Interviewer: The target is a DUF3263 domain-containing protein from Kocuria: MPEEAVPGQDVPGQDVPGQDVPGEEPPAGGLDETDRRILAIENMQWKYQGAKEMEIRRRLGLSPTRYYQRLNVLIDTRAALEHDPMLVDRLRRQRGDLT

The starting nanobody, numbered sequentially along the chain, is: QVQLVESGGGLVQAGGSLRLSCAVSGRTFSNDFLGWFRQAPGKEREFVATIVWNVDFDLYADSVKGRFTISRDTAKNMVFLQMNSLKIEDTALYYCAVARPYHGINPGDPSSYDYWGQGTQVTVSS

Structure prediction before any mutation:
């Protein structure tokens, strides 16, 4: 099936990529809303990578390159680990950190 | 144990509006997906909408986009489905459900959801 259950509904209140202003954004765990949305997207199973990349563009306004660069940095933070330790552990394993 | 109790269903005329509520309890929710599904007689349960508990991230079935809005109130442990511009085709038993993303989920797939409410009936008349 080429159609995922992830429709083109945009993400309201999208932050500018890379903007992290202390005391304004992260009410919980030191993550901004964009980082939390990235982790939500990573908790989903995607049948097709192209569908995932399209939803990343629609919802976050990020290119796939920018998304994965940000994700790679994000999963090394204590804030992400505290937010979703099982997801972060899985993503680190997929990157090859276990060696 | 996780419990989900839907309410707010009823009879409404086509073009009307209805708001469903789901009271959730039994654990602290965080990165969980909380969703609404519906089942018309003789049909399989179908995805309506889902929201992530701890972030403003929602998804909708194409058939309800622009008409339905999912939301949650984390202080009251509630999930809501605001249904506007209702159609006869929206008639169904509406279920609230929770998915824990231990192994990733397909938010539109009922098999991804671990816990289900008993449902609340929505009937749209012409």
């Amino acid at each position: 099936m080429p159609e995922e259950a992830v429709p083109g509904q945009d993400v309201p209140g999208q932050d500018v990529p890379g903007q992290d202003v202390p005391g304004e954004e992260p009410p919980a765990g030191g993550l901004d809303e964009t980082d939390r949305r990235i982790l939500a997207i990573e908790n989903m199973q995607w049948k097709y990578q192209g569908a995932k990349e399209m939803e990343i563009r629609r919802r976050l306004g990020l290119s796939p390159t920018r998304y994965y660069q940000r994700l790679n940095v994000l999963i090394d933070t204590r804030a992400a680990l505290e937010h979703d330790p099982m997801l972060v552990d899985r993503l680190r394993r997929q990157r090859g950190d276990l060696t | 144990q996780v419990q989900l109790v839907e309410s707010g269903g009823g009879l409404v005329q086509a073009g009307g509006s209805l708001r469903l509520s789901c009271a959730v309890s039994g654990r602290t929710f965080s990165n969980d997906f909380l969703g609404w599904f519906r089942q018309a007689p003789g049909k399989e349960r179908e995805f309506v909408a889902t929201i992530v508990w701890n972030v403003d991230f929602d998804l909708y079935a194409d058939s309800v986009k622009g008409r339905f809005t999912i939301s949650r109130d984390t202080a009251k442990n509630m999930v809501f489905l605001q249904m506007n511009s209702l159609k006869i085709e929206d008639t169904a038993l509406y279920y609230c459900a929770v998915a824990r993303p231990y192994h990733g989920i397909n938010p539109g797939d009922p098999s991804s959801y671990d816990y289900w409410g008993q449902g609340t009936q929505v009937t749209v008349s012409s």

Designer: Every structure and binding outcome here is computed rather than measured.

Interviewer: Is G104E an upgrade over the starting design?

Designer: Yes, a large predicted upgrade, making it the incumbent. Glycine in CDR3 only grazes the target's N43, Q45 and R90, whereas glutamate packs against target N43, M44 and Q45. That added surface probably outweighs sitting near the target's similarly charged E42.

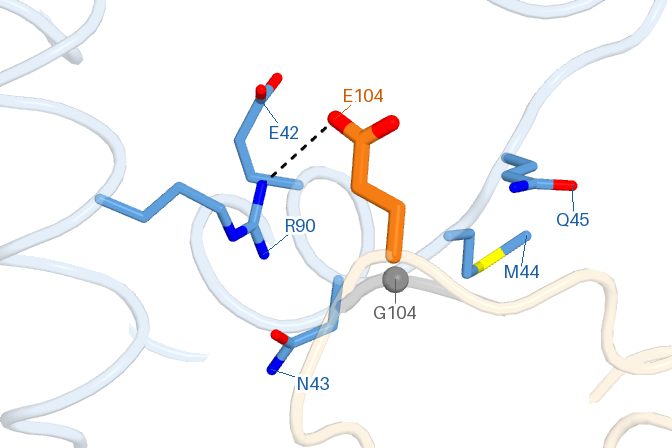
G104E beside target E42, N43, M44, Q45 and R90, with the old side chain gray, the new orange and the target blue. Only one of the repeated predictions is pictured each time, with dashes for its possible hydrogen bonds; a bond that most other predictions lack is treated as absent in the text.

Interviewer: Does N31Y weaken binding?

Designer: Yes, sharply in the prediction. This CDR1 asparagine hydrogen-bonds to target D84, and the tyrosine mutant has no reliable placement on the target. Losing that bond may matter in this background.

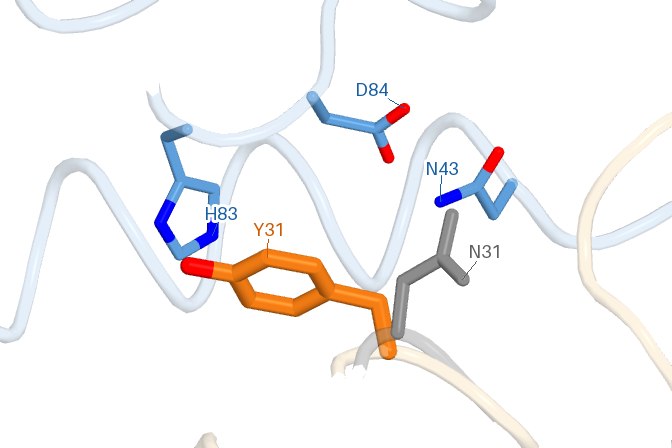
N31Y overlaid on the incumbent's pose, near target N43, H83 and D84.

Interviewer: Does N54Q+D56I+Y102L favour or disfavour binding?

Designer: It is predicted to disfavour it strongly, leaving no dependable pose. In CDR2, N54 only brushes the target, but D56 forms a salt bridge with target R37, which isoleucine cannot. In CDR3, Y102 rests on target M86. The salt bridge is a plausible loss, though the mutations can't be separated.

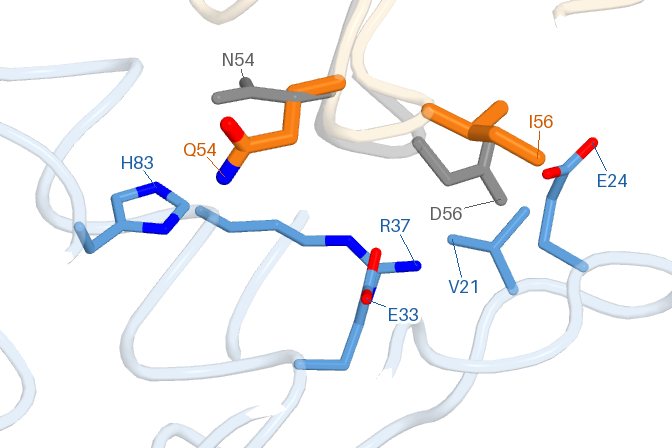
D56I and N54Q overlaid on the incumbent's pose, near target E33, R37 and H83.

Interviewer: Is I105L an upgrade over the incumbent?

Designer: No, a steep predicted downgrade, with the docking uncertain. I105 in CDR3 makes backbone-to-backbone hydrogen bonds with target N43 and Q45. Leucine has the same backbone atoms, so perhaps isoleucine's branching close to the main chain helps hold the loop in a bonding shape.

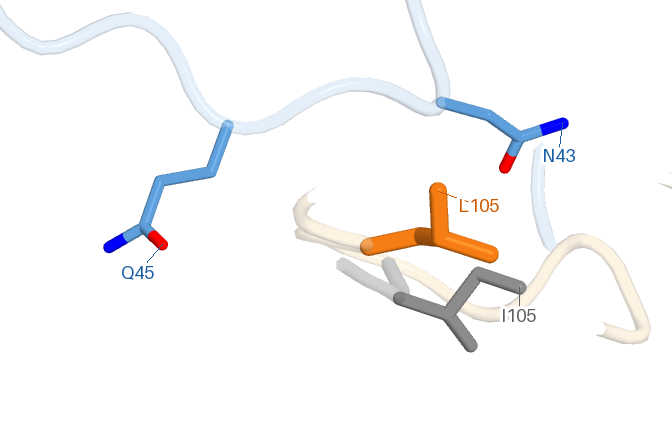
I105L beside target N43 and Q45.

Interviewer: Does D56R+L59N+N106S weaken binding?

Designer: Yes, the predicted loss is large, and no convincing complex forms. Arginine replaces the binder's salt-bridge partner for target R37 with a like charge. Binder L59, which lies against target M44, turns polar, and N106, which skims target Q45, shrinks. Any of these could contribute.

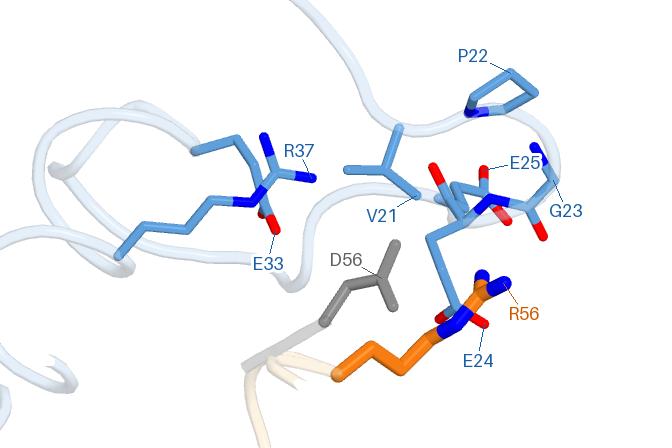
D56R overlaid on the incumbent's pose, near target E33 and R37.

Interviewer: How does F33I+F57I+I105M bear on binding?

Designer: It heavily disfavours predicted binding, and the pose is unresolved. F33 in CDR1 covers target N43 and M44, while F57 in CDR2 spreads across target R37, I41, M44 and R59. Isoleucines stay hydrophobic but may not replace those broad rings. Binder I105 changes too, so the cause is unclear.

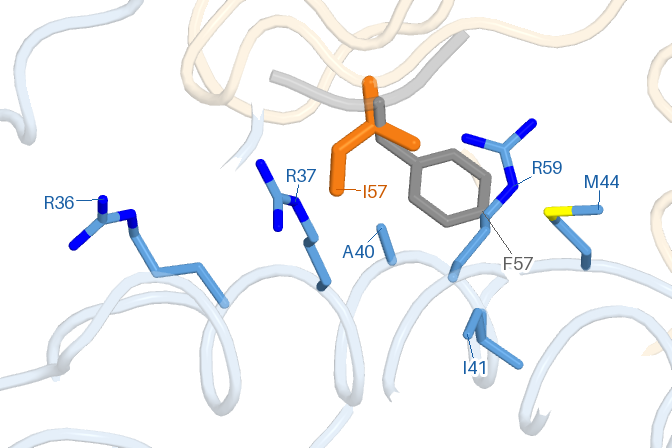
F57I overlaid on the incumbent's pose, among target R37, A40, I41, M44 and R59.

Interviewer: Is N106S alone an upgrade?

Designer: No, it's a major downgrade in the model, without a trustworthy pose. The asparagine hardly reaches target Q45, so contacts don't explain this. It may support the shape of CDR3.

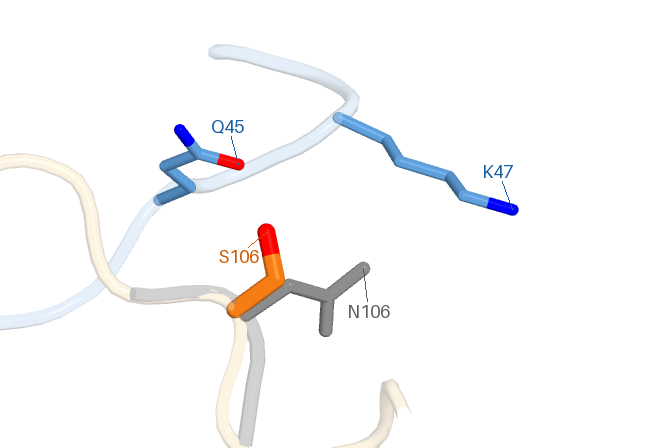
N106S overlaid on the incumbent's pose, near target Q45 and K47.

Interviewer: Does P107G weaken binding?

Designer: Yes, greatly, by prediction, and the placement becomes doubtful. This CDR3 proline sits against target M44. Glycine removes the ring and frees the backbone, probably costing both packing and rigidity.

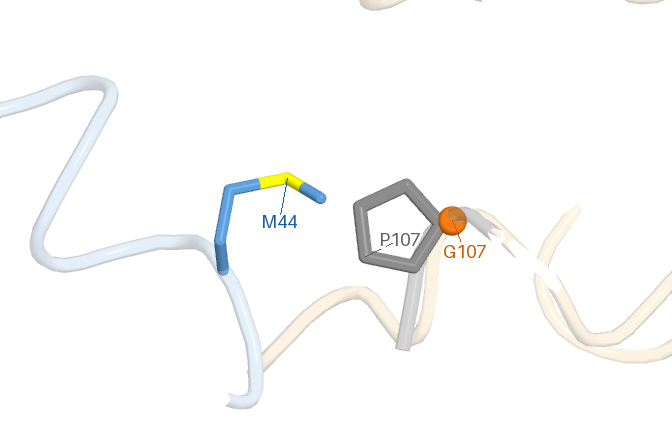
P107G beside target M44.

Interviewer: Does N31I favour or disfavour binding?

Designer: The model strongly disfavours it and finds no secure pose. Isoleucine's side chain cannot reproduce asparagine's hydrogen bond to target D84, and apparently offers nothing to compensate.

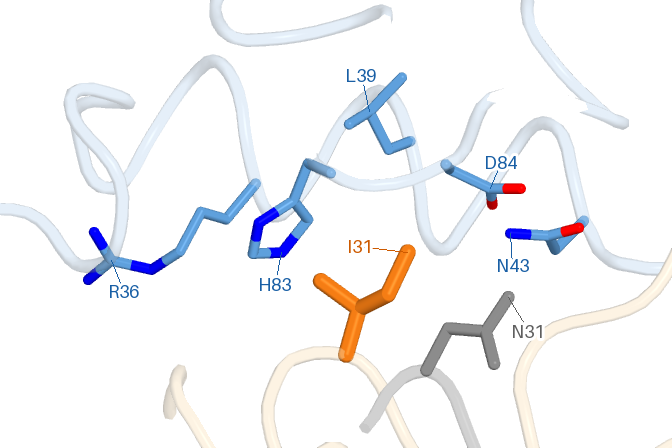
N31I near target N43, H83 and D84.

Interviewer: Is D56N+P101M+E104Y an upgrade?

Designer: No, a large predicted downgrade, with no settled binding mode. Asparagine removes the charge that pairs with target R37. In CDR3, methionine replaces a rigid proline touching target N43, and tyrosine puts a bulky ring where glutamate meets target N43, M44 and Q45. Their individual effects are unknown.

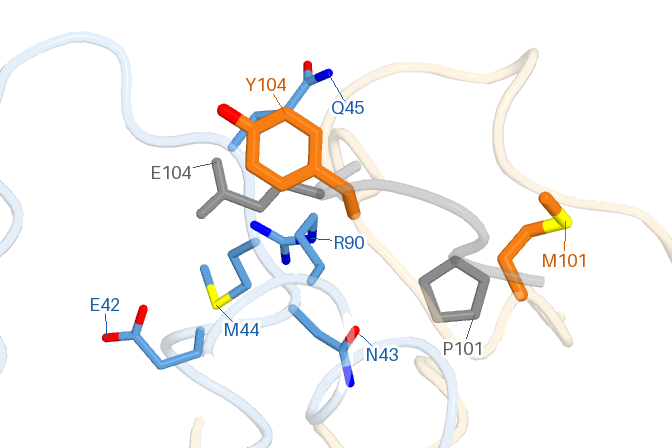
E104Y and P101M near target E42, N43, M44, Q45 and R90.

Interviewer: Does Y102I weaken binding?

Designer: Yes, predicted binding is plainly weaker. Isoleucine still touches target M86, but CDR2 loses contacts: V55's packing with target R37, D56's backbone hydrogen bond to target E33, and F57's packing with target M44. The larger ring may help seat the whole nanobody.

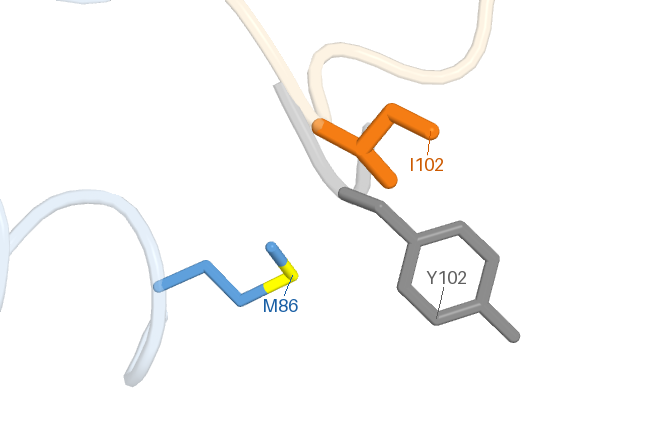
Y102I beside target M86.

Interviewer: What does T28I+F29A+E104K do for binding?

Designer: It favours predicted binding and becomes the incumbent. CDR1 positions 28 and 29 have no lasting target contact before or after. Lysine keeps glutamate's packing against target N43, M44 and Q45 and extends it to R90, trading a like charge near target E42 for one near R90. Binder D56 also gains packing with target E33. Lysine's reach may help, but the CDR1 mutations could act indirectly.

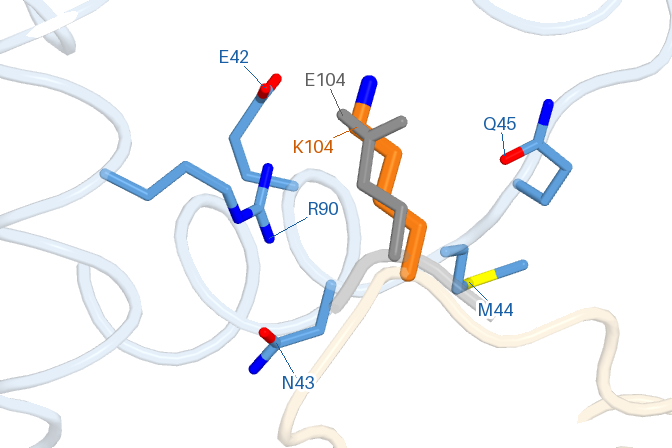
E104K beside target E42, N43, M44, Q45 and R90.

Interviewer: Is N31T+V52L+F57L an upgrade?

Designer: No, a severe predicted downgrade, and the pose shifts. Threonine packs against target H83 and D84 without asparagine's hydrogen bond. In CDR2, L52 presses on target A40, which valine only grazed, while L57 has just glancing contacts in place of phenylalanine's packing on target I41, M44 and R59. Binder N54 gains a backbone hydrogen bond to target R36, but D56 loses its salt bridge and its packing with target E33. The losses seem to dominate, though no single mutation can be blamed.

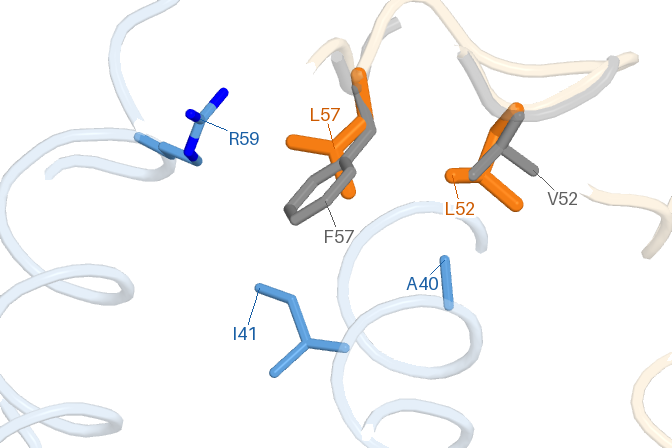
F57L and V52L near target A40, I41 and R59, with the old binder overlaid on the new pose.

Interviewer: Does N31Y weaken binding on the present incumbent?

Designer: No, this time it strengthens predicted binding, and the mutant becomes the incumbent. Tyrosine gives up the hydrogen bond to target D84 but packs against both H83 and D84, and binder N54 gains a backbone hydrogen bond to target R36. The same mutation fares far worse without T28I+F29A+E104K, so its value depends on the background. Perhaps the altered CDR1 accommodates the ring better.

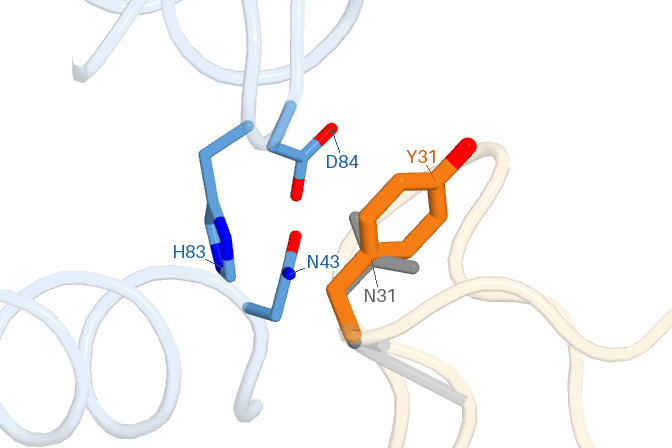
N31Y beside target N43, H83 and D84.

Interviewer: Does V52Q+V55T+I105W favour or disfavour binding?

Designer: It is strongly disfavoured in the model, with no credible pose. Glutamine adds length and polarity beside target A40. Threonine puts a hydroxyl where CDR2's V55 packs against target R36 and R37. Tryptophan might crowd the backbone pairing with target N43 and Q45, but none is isolated.

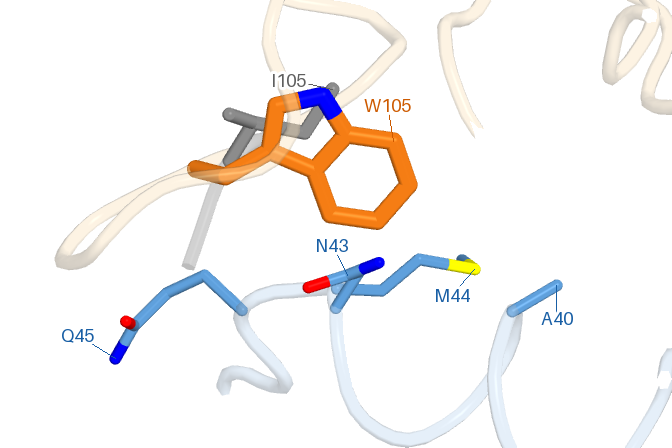
I105W overlaid on the incumbent's pose, near target A40, N43, M44 and Q45.

Interviewer: Is F33S+F57T+I105V an upgrade?

Designer: No, another large predicted downgrade without a dependable pose. Small polar residues replace two rings that pack on target M44 and its neighbours, probably leaving that patch poorly covered. Valine keeps isoleucine's branching at binder position 105, but in this company we can't tell whether that suffices.

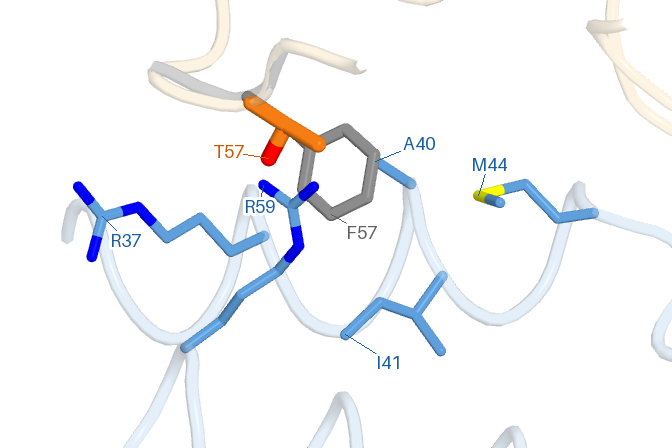
F57T overlaid on the incumbent's pose, among target R37, A40, I41, M44 and R59.

Interviewer: Which design comes out best?

Designer: The one carrying T28I+F29A+N31Y+G104K. Its interface is confidently modelled, and it is predicted to bind far better than the start. Its sequence is: QVQLVESGGGLVQAGGSLRLSCAVSGRIASYDFLGWFRQAPGKEREFVATIVWNVDFDLYADSVKGRFTISRDTAKNMVFLQMNSLKIEDTALYYCAVARPYHKINPGDPSSYDYWGQGTQVTVSS

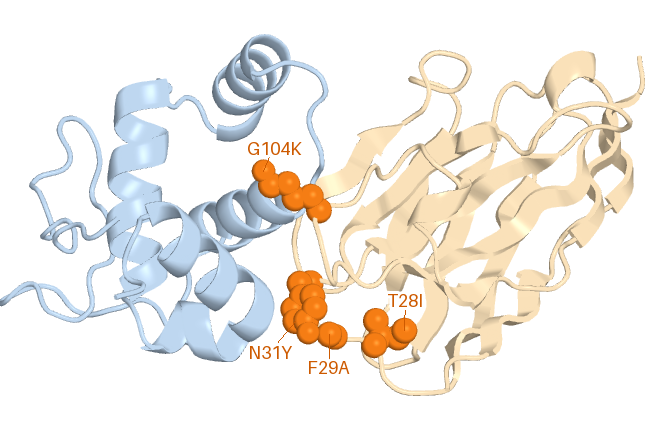
The final complex, with the target pale blue, the binder pale orange and side chains that differ from the start as orange spheres.

Interviewer: What does this target want from a binder?

Designer: The predictions favour hydrophobic cover around target M44, supplied by binder F33, F57 and P107, with F57 also spanning target A40, I41 and R59. Along the target's loop, they favour isoleucine at binder position 105, whose backbone pairs with N43 and Q45, and a long side chain at 104. Both glutamate and lysine serve there, suggesting that packing matters more than charge. Binder P101 adds packing on target N43.

In CDR2, the best design keeps V55 against target R36 and R37, an acidic D56 for R37, and backbone hydrogen bonds involving N54, D56 and D58. The evidence for these side chains comes only from combined mutations. Elsewhere, the predictions favour tyrosine at binder position 102 against target M86, and at 31 against target H83 and D84, the latter only alongside T28I+F29A+E104K.

They argue against shrinking the contacting aromatic rings, removing D56's charge or disturbing binder positions 105 to 107, where even I105L and N106S carry a large predicted cost.